# A Nanobody Against a Phage Tropism Determinant Protein

A lysine stands out from a loop of our target, the major tropism determinant N-terminal domain-containing protein from Caudoviricetes, and our starting nanobody surrounds it with aromatic and charged side chains. Every structure and binding effect here comes from computation, not measurement.

Target: MAYFAKVENGIVTEVIRAEQDFIDAGYVGDPSLWVQTSYNTRGNVHYAPQPENPPFTPDGGIALRGNFAGVGHTYDKENDVFYQPRPNDLNNVPCESWELSKETWLWTCPIPAPKSEGNWGWDEQKQEWVNVNV

Starting nanobody: EVQLVESGGGLVQPGGSLRLSCAASGFTSNGYAEYWVRQAPGKGLEWVSEINLISGIKKYPDSVKGRFTISRDNAKNTLYLQMNSLRPEDTAVYYCAKRTGIGSAYIRVYRGQGTLVTVSS

A model of the two together, with the target as the first chain:
């Protein structure tokens, strides 16, 4: 059993758990649309399976295609990776100043997150992290 | 309930060493950065070490580089700060902190209650 993402025009439209033979036999349509993804993979790191109460633990496994795929994620065929859509800021404005990291395939803010305790939301127009104290 | 509990502070002579610990519990979401900050009497908060839990990269300001080492025991969910060649200016309350919300425009920063380090002859 493995996870497979259905990719249409570079976008993940479905994610299933299946045997390779099930995919190859065409039970879910054209086998060439399906790309394997790894459940315990994020930020180009593979993690040990997470029981309910321990921390997330890197296990040195293969971080297949960078990140576990989700519906709406991009499959970048050139780099052979999955990544999430660009996030929106605290006002639902797309974070256009953020860049996709080639090391982790995660969206990276140009300004480091604050170190002070609290809840922080990014404001794209102001280019700053704002304490949202809710 | 989320908790960060620092320990290992105390009184030490200049040139001495201490190892601080930060035990984390109650977290149900992934953090992506853990770090130490300190506050000397009458001063603001100063960053002194960070570890990125995704990349494994460790960072230090010049004031502590080569003397302080951040590390983590993933199995115990415990963050450490090894402090060597301590100086009087390192006297402060040391706090551990955890940042969550990876890849998100919203983050939460948690901080412990702190442990006092006094470097004095």

Numbering is sequential along each chain, with no antibody scheme. That lysine, target Lys115, meets binder Tyr35, Trp47 and Glu50, with binder Arg99 close by. In the binder's CDR3, Ala105, Ile107 and Val109 pair backbone to backbone with target Trp122, Trp120 and Gly118, while CDR1 reaches target Phe56. Each trial makes replacements in the running best, initially this nanobody.

## Trial 1

We put phenylalanine in place of Tyr32, tryptophan in place of Ile102, valine in place of Ala105 and serine in place of Val109, and predicted binding is greatly reduced. No reliable complex emerges. Ala105 and Val109 normally pair with the target's strand, so that pairing may suffer, but we cannot single out any replacement.

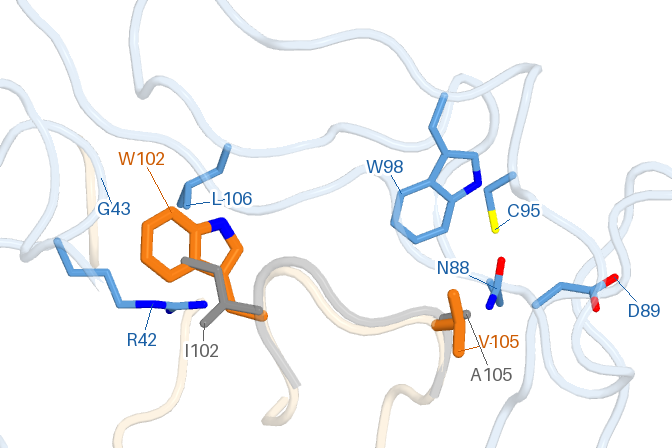
Valine in place of Ala105 and tryptophan in place of Ile102, old side chains gray and new orange, with target residues including Asp89 and Leu106 in blue. Each close-up shows one of several predicted models, with close polar atoms joined by dashes; the text goes by what most predictions agree on, which may be fewer bonds.

## Trial 2

With glutamate in place of Tyr35 and tyrosine in place of Ser104, the design comes out behind in the prediction. Position 35 trades a hydrogen bond to the backbone of target Lys115 for a salt bridge with its side chain. Position 104 still only grazes the target, and binder Asn30 shifts from target Phe56 to Pro54.

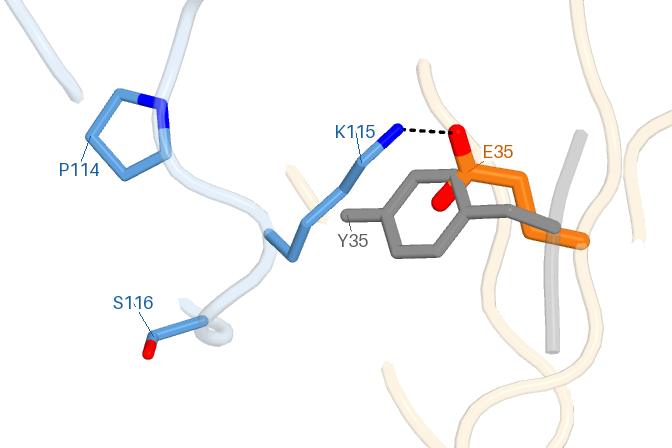
Glutamate in place of Tyr35, beside target Lys115.

## Trial 3

Threonine in place of both Asn30 and Ile102 leaves predicted binding essentially unchanged. Their respective packing against target Phe56 and Leu106 disappears, suggesting that these contacts contribute little or that their loss is offset. We keep the starting design.

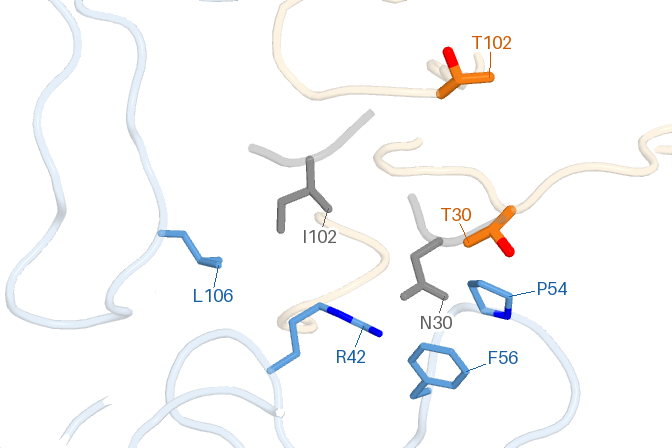
Threonine in place of Asn30 and Ile102, with target Phe56 and Leu106.

## Trial 4

Proline in place of Ile107 is predicted to weaken binding drastically. The isoleucine nestles against target Ala113, Trp120 and Trp129 and pairs with the Trp120 backbone, whereas the variant cannot be placed with confidence. Proline lacks an amide hydrogen and fits strands poorly, so it probably breaks that pairing.

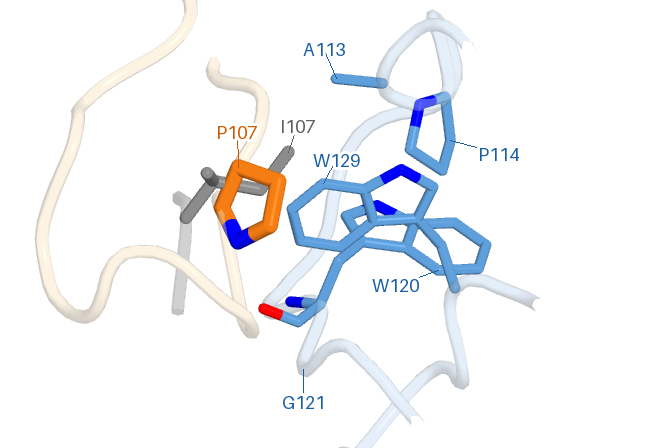
Proline in place of Ile107, laid onto the earlier design's pose, with target Ala113, Trp120 and Trp129.

## Trial 5

With leucine in place of Ile102 and phenylalanine in place of Tyr106, predicted binding is improved. Leu102 stays against target Leu106, and its backbone gains a hydrogen bond to target Arg42. Phe106, lacking the hydroxyl, gives up a hydrogen bond to target Leu90 but now rests on Asp89 and Gly121 as well as Leu90. Either replacement could be responsible, and both enter the running best.

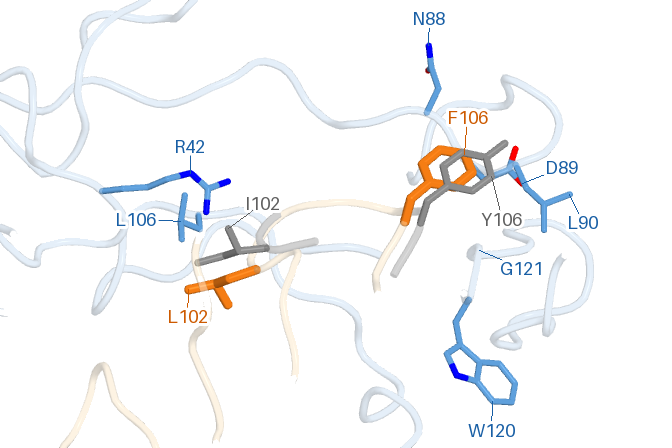
Phenylalanine in place of Tyr106 and leucine in place of Ile102, with target Arg42, Leu90 and Leu106.

## Trial 6

Next come glycine in place of Asn30, phenylalanine in place of Tyr32, tyrosine in place of Ile107 and isoleucine in place of Val109, a combination that underperforms in silico. Tyr107 and Ile109 keep the strand pairing and reach target Pro114 and Lys115, respectively, while Phe32 meets target Arg42. But Gly30 loses the asparagine's contacts with target Arg42, Tyr47 and Phe56. That loss, or crowding along the strand, may outweigh the gains.

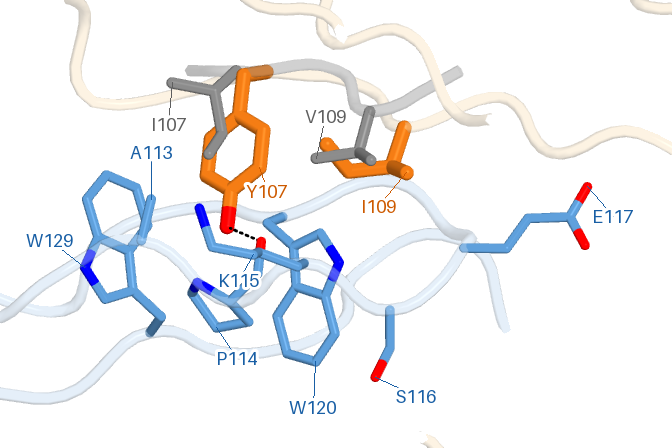
Tyrosine in place of Ile107 and isoleucine in place of Val109, with target Pro114, Lys115 and Trp120.

## Trial 7

Proline in place of Asn30 comes out ahead in the prediction and joins the running best. It stays against target Phe56 but drops the packing with Arg42 and the hydrogen bond to Tyr47. Contacts alone do not explain the gain; perhaps the rigid ring holds CDR1 in a suitable shape.

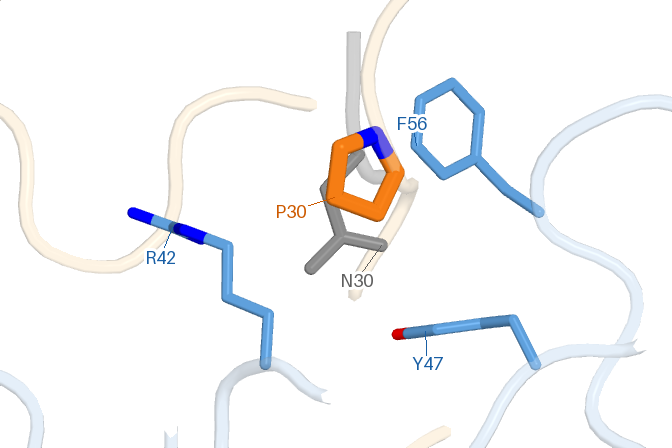
Proline in place of Asn30, with target Arg42, Tyr47 and Phe56.

## Trial 8

Glutamate in place of Tyr35, now alone, is predicted to weaken binding. It forms a salt bridge with target Lys115, but the tyrosine's packing and hydrogen bond go, and binder Arg99 lets go of target Ala113 and Pro114. The new charge pair apparently fails to repay those losses.

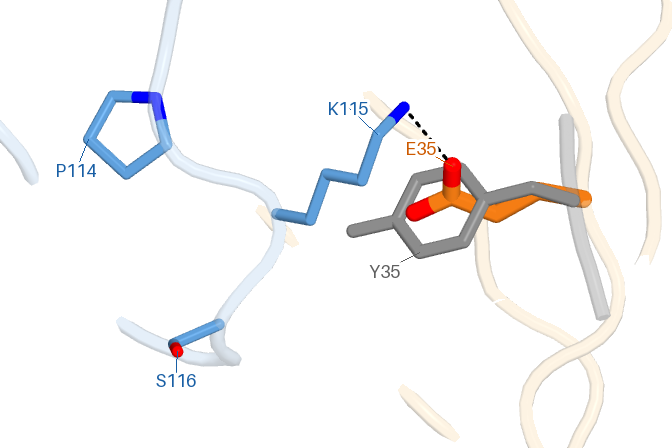
Glutamate in place of Tyr35, with target Pro114, Lys115 and Ser116.

## Trial 9

A design with aspartate in place of Tyr35, threonine in place of Ile57, glutamine in place of Arg99 and glycine in place of Ser104 outperforms the running best in silico. Asp35 both lies against target Lys115 and forms a salt bridge with it. Gln99 keeps contact with target Ala113 while removing a positive charge near that lysine. Thr57 and Gly104 hardly engage the target, though binder Gly31 and Tyr32 now meet target Arg42. Better charge balance around the lysine is a plausible cause, but no replacement is isolated. All four carry forward.

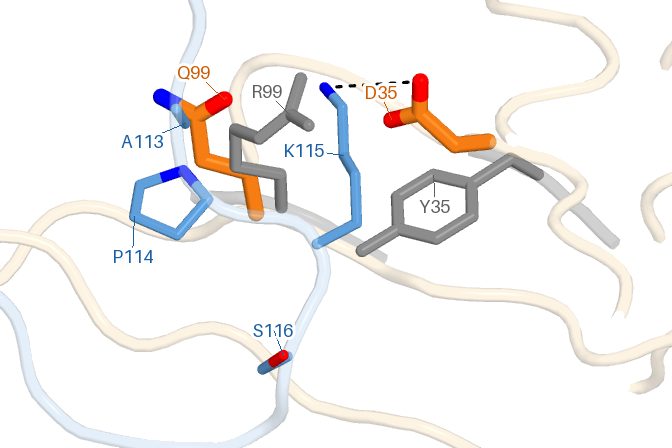
Glutamine in place of Arg99 and aspartate in place of Tyr35, with target Ala113 and Lys115.

## Trial 10

With aspartate in place of Glu50 and arginine in place of Ile54, predicted binding is reduced. Asp50 preserves the salt bridge to target Lys115. Arg54, however, brings a positive charge near target Arg42, which loses its contacts with binder Gly31 and Tyr32. Repulsion is a likely contributor, though the shorter acid may also matter.

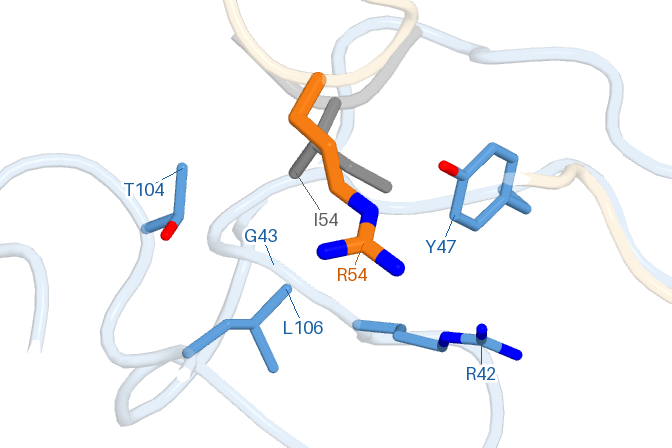
Arginine in place of Ile54, with target Arg42, Thr104 and Leu106.

## Trial 11

We try tryptophan in place of Thr28, serine in place of Tyr32, asparagine in place of Asp35 and phenylalanine in place of Gln99, and the design falls far behind in the prediction. Trp28 reaches target Pro55, and Phe99 reaches target Lys115. Yet neutral Asn35 forfeits the salt bridge to that lysine, and Ser32 leaves target Arg42. Added aromatic bulk seems a poor exchange for those interactions.

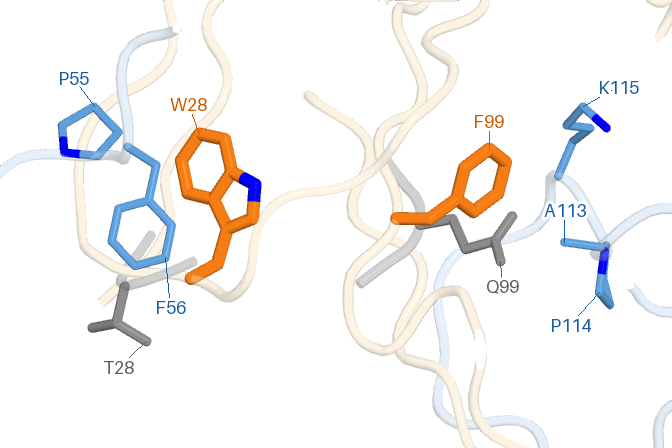
Tryptophan in place of Thr28 and phenylalanine in place of Gln99, with target Pro55, Ala113 and Lys115.

## Trial 12

Methionine in place of Ile54, together with tyrosine in place of Ile107, underperforms in silico. Met54 loses target Leu106. Tyr107 retains the backbone pairing and target Trp129, but no longer packs against Ala113 or Trp120. Compact, branched isoleucine may fit one or both sites better.

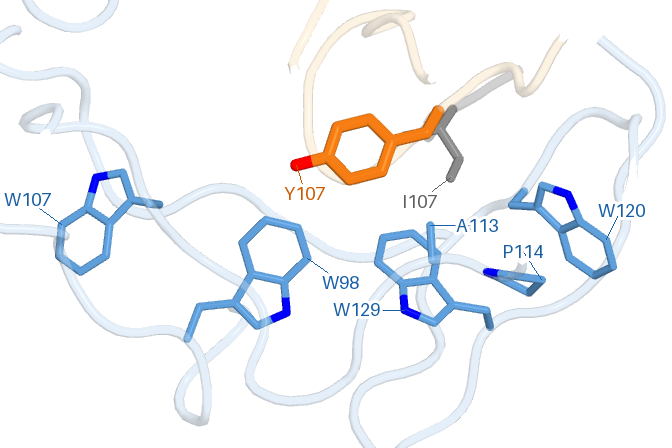
Tyrosine in place of Ile107, with target Ala113, Trp120 and Trp129.

## Trial 13

Tyrosine in place of Ser29 and threonine in place of Ser55 come out about level in the prediction. Position 29 still just brushes target Phe56. Thr55 picks up target Glu103, while binder Gly31 loses its hydrogen bond to target Arg42. Neither replacement is kept.

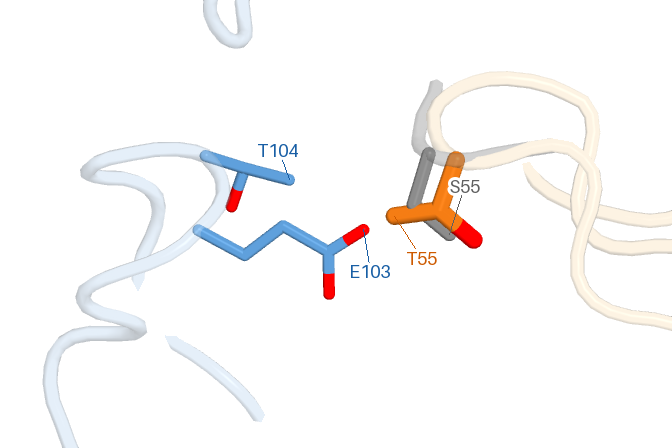
Threonine in place of Ser55, with target Glu103 and Thr104.

## Trial 14

With lysine in place of Arg108, predicted binding is about the same. Both long, positive side chains lie against target Asn119, so they appear interchangeable. The running best retains arginine.

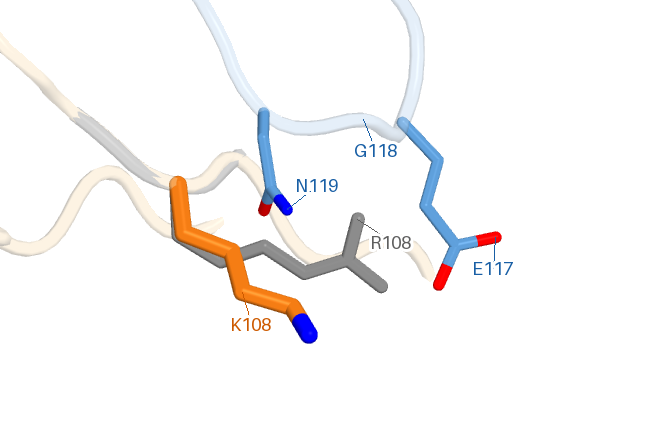
Lysine in place of Arg108, with target Glu117 and Asn119.

## Trial 15

Tyrosine in place of both Ser29 and Asp35, with threonine in place of both Ser55 and Val109, is predicted to weaken binding. Tyr35 recovers its hydrogen bond to target Lys115 at the cost of the salt bridge. Thr109 gains a hydrogen bond to target Pro114 but loses packing with Trp120. Since the replacements at 29 and 55 make little difference in trial 13, suspicion falls on 35, 109 or both.

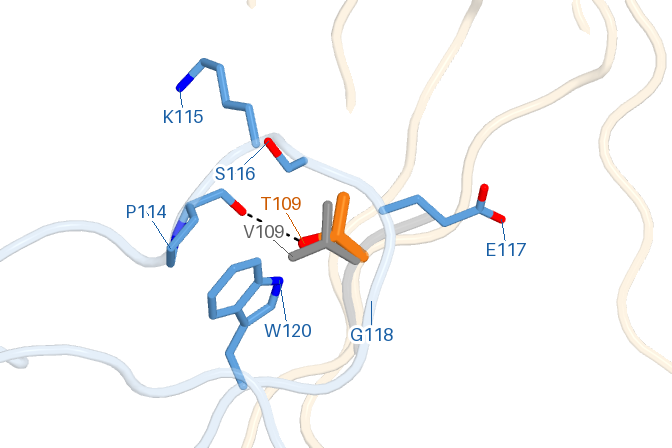
Threonine in place of Val109, with target Pro114, Gly118 and Trp120.

## Trial 16

With tyrosine in place of both Ser55 and Gln99, threonine in place of Ile107 and phenylalanine in place of Tyr110, predicted binding is sharply reduced. There is no trustworthy bound structure to inspect. A smaller, polar residue at 107 may suit target Trp120 and Trp129 poorly, but the other replacements could contribute.

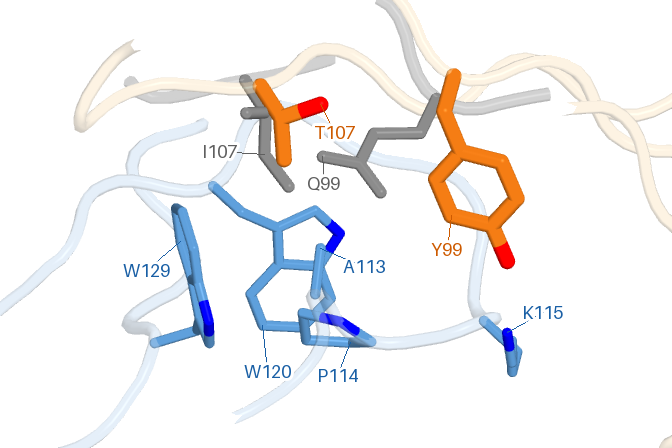
Threonine in place of Ile107 and tyrosine in place of Gln99, with target Ala113, Trp120 and Trp129.

## Trial 17

Leucine in place of Arg108 underperforms badly in silico. Leucine still touches target Asn119, although binder Leu102 no longer does, a small change for so large an effect. Because lysine is tolerated, we can infer a preference for a long, positive side chain, perhaps owing to nearby target Glu117.

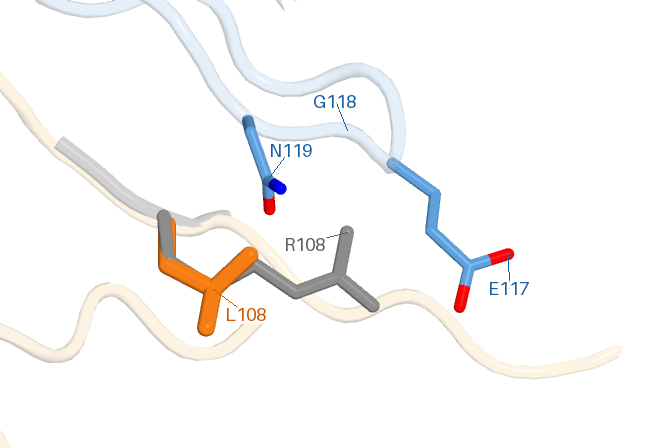
Leucine in place of Arg108, with target Glu117 and Asn119.

## What this target wants

The overall best is the design from trial 9, far ahead of the start in the prediction and with a confidently modelled interface. It carries Pro30, Asp35, Thr57, Gln99, Leu102, Gly104 and Phe106.

Final nanobody: EVQLVESGGGLVQPGGSLRLSCAASGFTSPGYAEDWVRQAPGKGLEWVSEINLISGTKKYPDSVKGRFTISRDNAKNTLYLQMNSLRPEDTAVYYCAKQTGLGGAFIRVYRGQGTLVTVSS

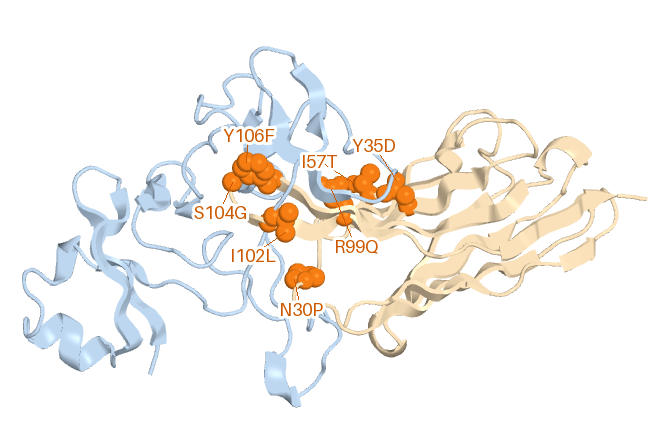
The whole final complex, target pale blue and binder pale orange, with side chains that differ from the start as orange spheres.

The predictions favor a CDR3 that pairs with the target's strand through binder positions 105, 107 and 109. They prefer isoleucine at 107, against target Trp120 and Trp129, and arginine or lysine at 108. In the best design, binder Phe106 and Val109 add hydrophobic packing on either side.

Around target Lys115, they favor the combination of acidic Asp35 and Glu50 with neutral Gln99 on the binder. Elsewhere they favor proline at 30, against target Phe56, and the best design keeps binder Tyr32 and uncharged Ile54 near target Arg42.

The clearest things to avoid, each predicted to weaken binding alone, are proline at 107, leucine at 108 and, at least alongside binder Arg99, glutamate at 35. Tyrosine or threonine at 107 and arginine at 54 also look unfavorable, though we see them only in combination with other replacements.